# Design review: a minibinder for human Hikeshi

Target, human protein Hikeshi (HIKESHI): MFGCLVAGRLVQTAAQQVAEDKFVFDLPDYESINHVVVFMLGTIPFPEGMGGSVYFSYPDSNGMPVWQLLGFVTNGKPSAIFKISGLKSGEGSQHPFGAMNIVRTPSVAQIGISVELLDSMAQQTPVGNAAVSSVDSFTQFTQKMLDNFYNFASSFAVSQAQMTPSPSEMFIPANVVLKWYENFQRRLAQNPLFW

Starting binder, 83 residues: SPIQEEFEKLMERAEYYFEFAERYYEAGDKEWALLFFEFAARLFRKAAELAKKNNDPESYKEAIEYAEEAQKYAEEIQKELEK

Folding the sequences together gives this model.
Amino acid sequence: MFGCLVAGRLVQTAAQQVAEDKFVFDLPDYESINHVVVFMLGTIPFPEGMGGSVYFSYPDSNGMPVWQLLGFVTNGKPSAIFKISGLKSGEGSQHPFGAMNIVRTPSVAQIGISVELLDSMAQQTPVGNAAVSSVDSFTQFTQKMLDNFYNFASSFAVSQAQMTPSPSEMFIPANVVLKWYENFQRRLAQNPLFW
Amino acid sequence: SPIQEEFEKLMERAEYYFEFAERYYEAGDKEWALLFFEFAARLFRKAAELAKKNNDPESYKEAIEYAEEAQKYAEEIQKELEK
Repeated sequence: MFGCLVAGRLVQTAAQQVAEDKFVFDLPDYESINHVVVFMLGTIPFPEGMGGSVYFSYPDSNGMPVWQLLGFVTNGKPSAIFKISGLKSGEGSQHPFGAMNIVRTPSVAQIGISVELLDSMAQQTPVGNAAVSSVDSFTQFTQKMLDNFYNFASSFAVSQAQMTPSPSEMFIPANVVLKWYENFQRRLAQNPLFW
Repeated sequence: SPIQEEFEKLMERAEYYFEFAERYYEAGDKEWALLFFEFAARLFRKAAELAKKNNDPESYKEAIEYAEEAQKYAEEIQKELEK
């Protein structure tokens, strides 16, 4: 369903599903992270009238979780870059994850994605300027890299019905990530500015 | 009244997203602009529903006009992205 990317780390594509409509990625060593990219995997869109609210959670000085709304992903904006470096000392916000039994390592931050009605999402306010404009060069490169990965990977997506009896999940063959990595490296080596 | 307070909150938030959408559009960020114009339109329509419940036709008209404007911008941006 979703992917999570931090610069210099492997792309995470195996979110922990903590509810039918809620997904979590762990971010170890979160103090070294400045930006996080969240994107949709596969070709299955959000249901009509729905989208994803994206939250960042980190432990406070007492080890208690602090959740902050970063922004959104929707069918019209299936990938986004969020700045999290300024949020690590911020005040928590109202969020849908507080009632869930989420397994949590005390010193690890999390990205939470909640699939919600667009009408409910529109009533929320993201913290600060976590959403990053896609017009600067770094943002444009990262966005194009993410689009390239999304398009490549989604061409190999299979439904769980084709592989298992739980048809609501999408799977990507394990070698797709490697194929993408090799293709992207080859293109970059041929033209460092091909993005 | 509680309905009037909710209406004012929705209108204020819708205007916030409308202004955000304009800023992103001016910066060339059409995908964020599209998302925030659509959010503004949804909130203005919800505010119009509350004005209707409250038998306030002037507020209803104002909210619907803003909703239609936001929707128009969103539709124009969607066409630009589909090229």

The site on Hikeshi combines strand residues F72, A80 and F82, the nearby loop residues T74 and K77, a helical stretch from L118 to Q123, and the loop leading on to S134. Every structure and outcome here is computed, and none rests on a binding measurement.

In the starting design, binder helix 2 supplies most of the hydrophobic contact. Its L35, F36 and F39 gather around target F72, and its W32 lies against target K77, A80, F82 and A131. Salt bridges flank this patch, joining binder E31 to target K77 and binder R42 to target D119. On helix 1, binder R13 and Y17 hydrogen-bond to the target backbone at Q123 and Q124, respectively. Each variant is compared with its parent, the best design up to that point.

## R23K/Y24W/A27L

For the binder in complex with Hikeshi, R23K/Y24W/A27L is predicted to be an affinity-enhancing change. Binder Y24 rests only on target S133, whereas the larger W24 spreads across A131, V132 and S133. Binder position 23 makes no lasting contact in either form, and L27 gives up the alanine's glancing touch on target V135. Broader coverage of the loop is a plausible source of the gain, although no mutation is isolated. This variant becomes the parent.

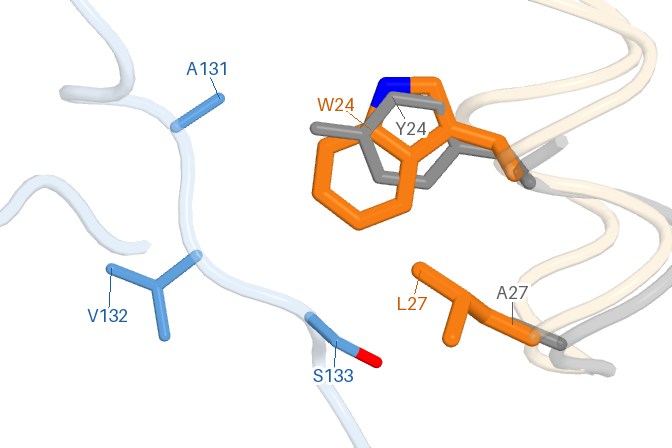
Y24W and A27L beside target A131, V132 and S133, with old side chains in gray, new ones in orange and target residues in blue. These views use one predicted model apiece and draw its polar contacts as dashes; only those that persist from model to model count as bonds in the text.

## W24Y/W32Y/E38Q

With W24Y/W32Y/E38Q, binding is expected to be compromised. Binder Y24 leaves the target's A131–S133 stretch and hydrogen-bonds to N129. Binder Y32 gains a hydrogen bond to the backbone of target F72, but loses the tryptophan's contacts with F82, A131 and V132. Binder position 38 stays out of the interface.

The salt bridge to target K77 also goes, along with hydrogen bonds to T125 and the S134 backbone. The new polar contacts may not repay these losses, and the parent stays.

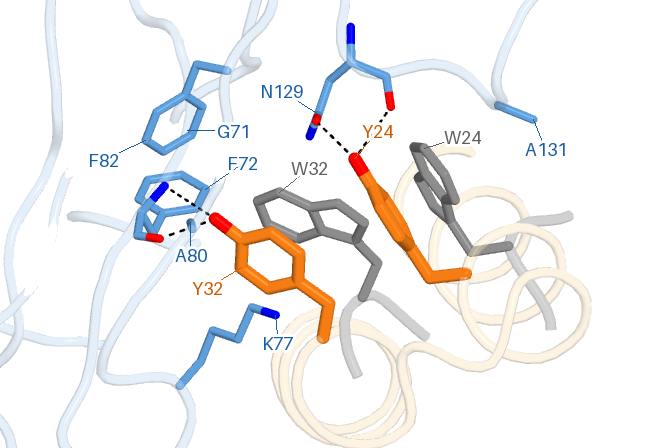
W32Y and W24Y with target F72, K77, A80, F82, N129 and A131.

## W24Y/E31D/R42Y/L43I

The W24Y/E31D/R42Y/L43I variant's predicted affinity decreases sharply. It cannot be placed reliably on the target, so only the parent's contacts offer clues. Both flanking salt bridges are at risk: aspartate has less reach toward target K77, and tyrosine offers no positive charge to target D119. The side chains lying on target A122 and A131–S133 change too, so the loss cannot be assigned to one mutation. None is kept.

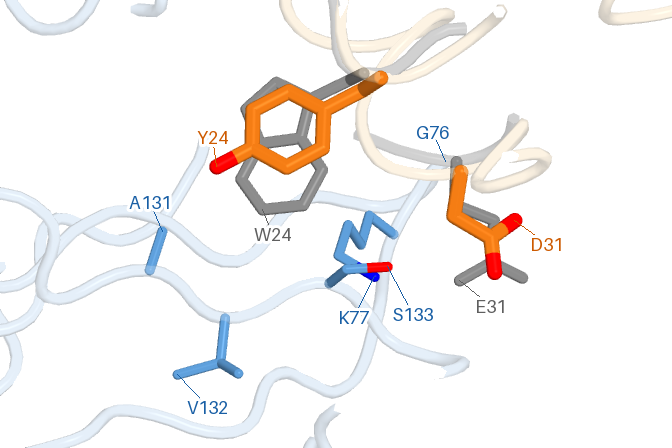
W24Y and E31D with target G76, K77 and A131–S133.

## Y17S/D29N/W32E

When it comes to Y17S/D29N/W32E, modelled binding gets much worse, and again no dependable pose emerges. In the parent, binder Y17 rests on target A122, binder D29 hydrogen-bonds to target S133 and S134, and binder W32 covers the patch around target A80 and F82. Removing both rings and offering a carboxylate to that largely nonpolar patch probably costs too much packing. The parent is retained.

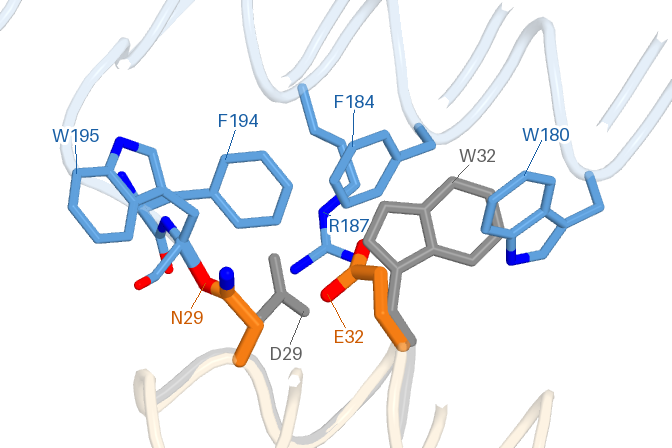
W32E and D29N, with the parent laid onto the variant's pose, near target W180, F184, R187, F194 and W195.

## F20W/W24Y/W32Y/R45K

After F20W/W24Y/W32Y/R45K, the binder is predicted to hold the target more tightly than the parent does. Binder Y32 hydrogen-bonds to the target F72 backbone and leans on K77, while binder Y24 only grazes target A131–S133. Neither W20 nor K45 of the binder makes a persistent contact. Elsewhere, binder Y16 settles against target T125 and P126, binder R13 trades its hydrogen bond to T125 for packing, and the salt bridge to target K77 is lost.

The same two tyrosines fare worse alongside E38Q, so their context matters. W20 may alter how helix 1 sits, but the contacts do not establish this. All four mutations carry forward.

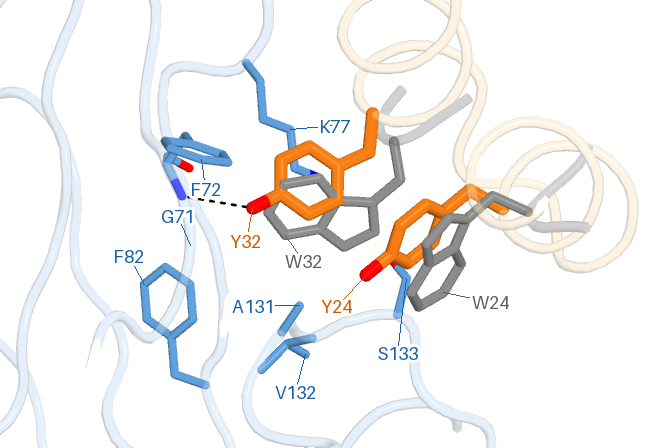
W32Y and W24Y with target F72, K77, F82 and A131–S133.

## K9Q/K45R

In the modelled complex, K9Q/K45R is an affinity-neutral change. Neither binder position engages the target before or after, which fits their tolerance of other polar side chains. Binder W20 picks up target S133 and V135 while some packing on target T125 fades, with no evident net effect. The parent stays.

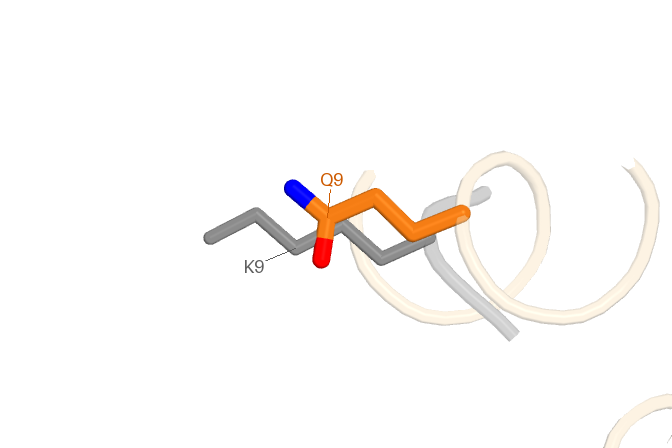
K9Q, with no target residue close enough to be drawn.

## Y16W/Y17H/K45R

With Y16W/Y17H/K45R, binding is predicted to be severely compromised. Binder W16 touches target T125 and P126 just as the tyrosine does. Binder H17 keeps the hydrogen bond to the target Q124 backbone but loses the packing against F72, A122 and T125. The smaller, more polar ring is a likely contributor in this setting, although a cost from W16 cannot be excluded. The variant is dropped.

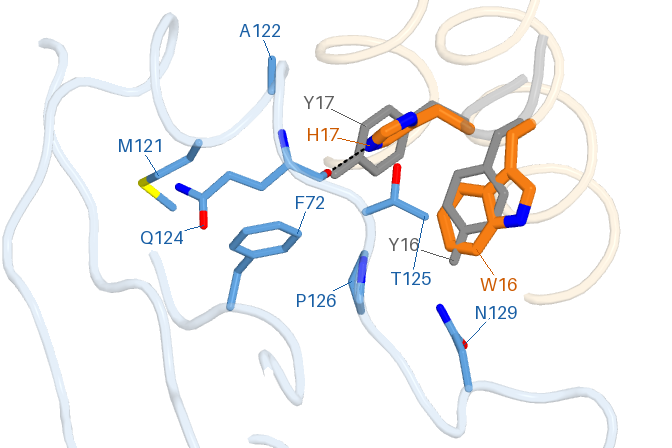
Y17H and Y16W with target F72, A122 and Q124–P126.

## Y24F/K45R

The Y24F/K45R variant's computed affinity is maintained. Binder F24 rests on target A131, where the tyrosine only brushes the loop. Small contact gains at target N129 and A131 come with losses at T125 and G76. The hydroxyl at binder position 24 seems dispensable here, and the parent is unchanged.

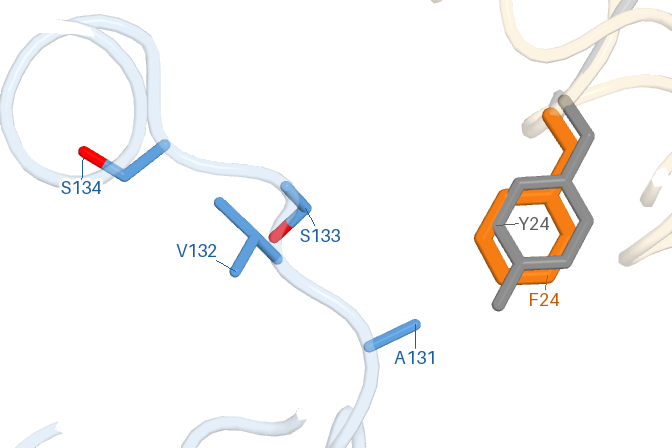
Y24F beside target A131–S134.

## Y17W/K45R

With Y17W/K45R, predicted binding gets better. Binder W17 keeps contact with target F72, lies against P126 in place of A122 and T125, and hydrogen-bonds to the backbone of A122 instead of Q124. An indole plausibly suits this spot because it offers a broad face to the phenylalanine and proline rings, plus an NH for a backbone carbonyl.

Binder R13 regains its hydrogen bond to target T125, and binder E31 its salt bridge to target K77. Since K45R makes no steady contact and appears in two neutral variants, Y17W is the likelier cause. Both mutations pass into the new parent.

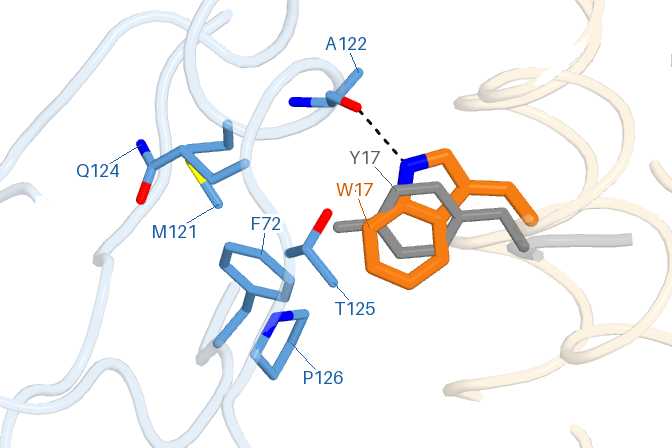
Y17W among target F72, M121, A122 and Q124–P126.

## Y16R/W17Y

After Y16R/W17Y, the modelled binder holds on more loosely than the parent. Binder Y17 touches target A122 and P126 but not F72, and its hydrogen bond returns to the Q124 backbone. Binder position 16 only skims the target with either side chain. The hydrogen bond to target T125 and binder E31's salt bridge both disappear. This fits a preference for tryptophan at 17, though R16 may share the cost. The parent stays.

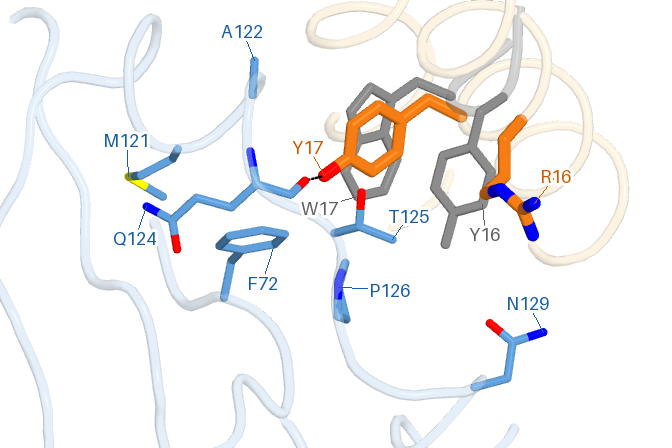
W17Y and Y16R with target F72, A122 and Q124–P126.

## W17Q

W17Q is predicted to be a strongly affinity-reducing change, and it leaves no trustworthy bound pose. As a single mutation, it isolates the importance of binder position 17. Glutamine can still donate a hydrogen bond, so the missing ingredient is probably a rigid aromatic ring beside target F72 and P126. W17 is retained.

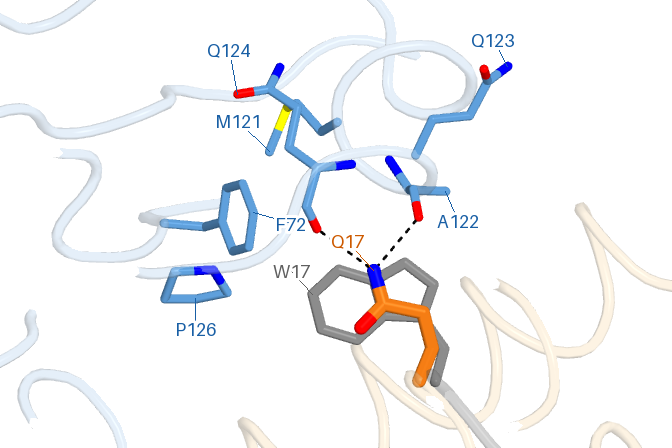
W17Q with target F72, M121–Q124 and P126.

## K9R/W17Y

Making K9R/W17Y is expected to compromise binding. Binder position 9 remains out of contact, which points to the tyrosine. Binder Y17 here touches target F72, A122, T125 and P126, so reaching more residues is not sufficient. As with Y16R/W17Y, its hydrogen bond moves to target Q124, binder R13 loses its bond to target T125, and binder E31 loses its salt bridge. Tryptophan may seat the binder more favorably, and the parent stays.

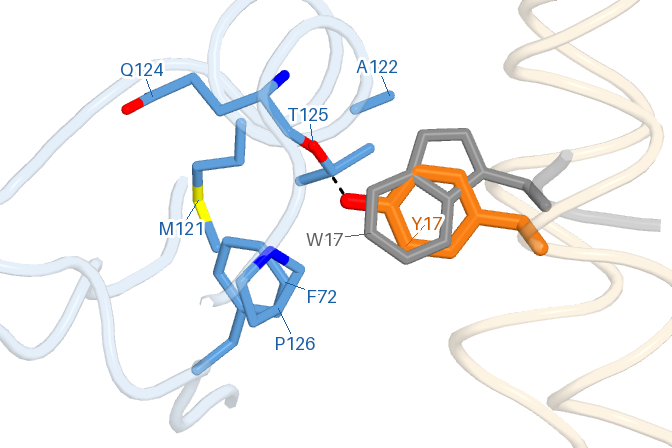
W17Y with target F72, M121, A122 and Q124–P126.

## L27W/F36Y/L43V

The L27W/F36Y/L43V variant's predicted affinity is maintained. Binder W27 extends the leucine's contact with target S133 to A131 and V132, while binder Y36 and V43 keep their respective target partners, F72 and A122. New hydrogen bonds to the target backbone at Q124 and P126 may be offset by the loss of one at A131 and of binder E31's salt bridge. The mutations are not adopted.

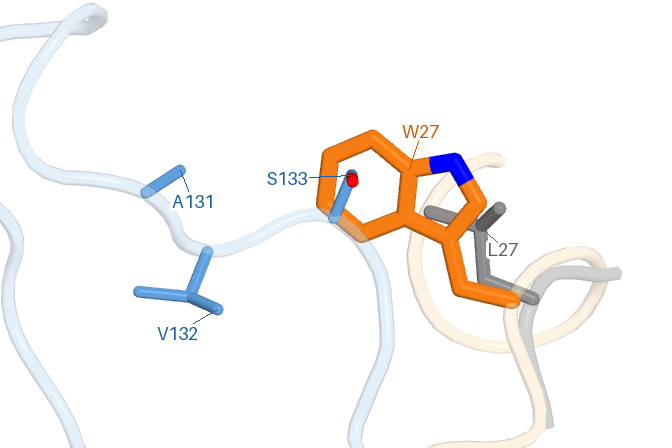
L27W beside target A131, V132 and S133.

## W17H/F36Y

When it comes to W17H/F36Y, computed binding stays about where it is. Binder H17 gives up packing on target F72 and P126 but hydrogen-bonds to the backbones of both A122 and Q124. Binder Y36 stays on target F72, now joined by binder Y32 and L35. These additions may compensate for the smaller ring, which could explain the contrast with Y16W/Y17H/K45R, but histidine is never tested alone. The parent stays.

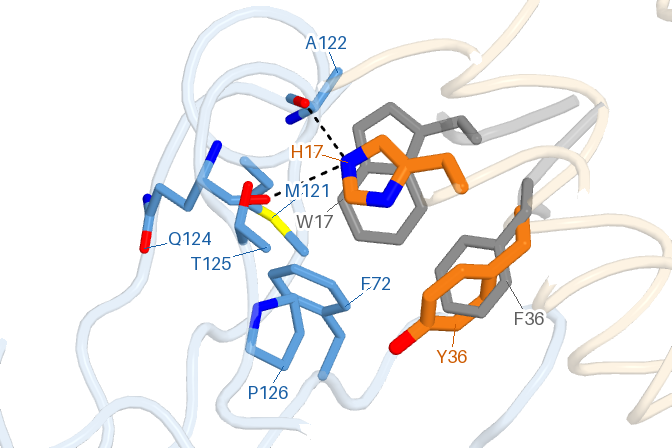
W17H and F36Y with target F72, M121, A122 and Q124–P126.

## The final design and what Hikeshi favors

The best design overall is the Y17W/K45R variant: SPIQEEFEKLMERAEYWFEWAEKYYELGDKEYALLFFEFAARLFRKAAELAKKNNDPESYKEAIEYAEEAQKYAEEIQKELEK

It differs from the start by Y17W/F20W/R23K/A27L/W32Y, with positions 24 and 45 back at their original residues. It is predicted to bind far better than the start, and its modelled interface carries moderate confidence.

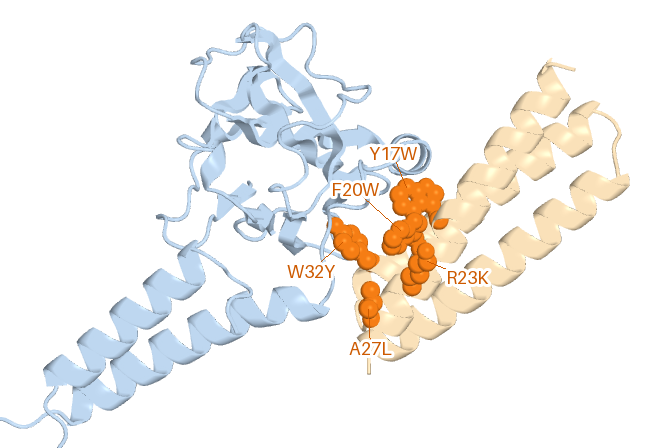
The final complex, with the target in pale blue, the binder in pale orange and side chains that differ from the start as orange spheres.

The predictions most clearly favor an aromatic hydrogen-bond donor at binder position 17, preferably tryptophan, against target F72, P126 and the A122 backbone. Tyrosine does less well, and histidine keeps pace only in the variant with F36Y. Binder position 32 accommodates tryptophan or tyrosine near target K77 and A80.

The favored designs also retain a hydrophobic face of binder L35, F36, F39 and L43 over target F72, T74, L118, M121 and A122. Around it, binder R13, E31 and R42 meet target T125, K77 and D119, respectively, although none of these binder positions is tested singly. Binder positions 9 and 45 appear to offer little, and extra bulk at 27 brings no evident gain.

The predictions argue against glutamine at binder position 17. With less certainty, because the mutations come in groups, they also disfavor serine there, an acidic residue at 32, and disturbing both flanking salt bridges at once.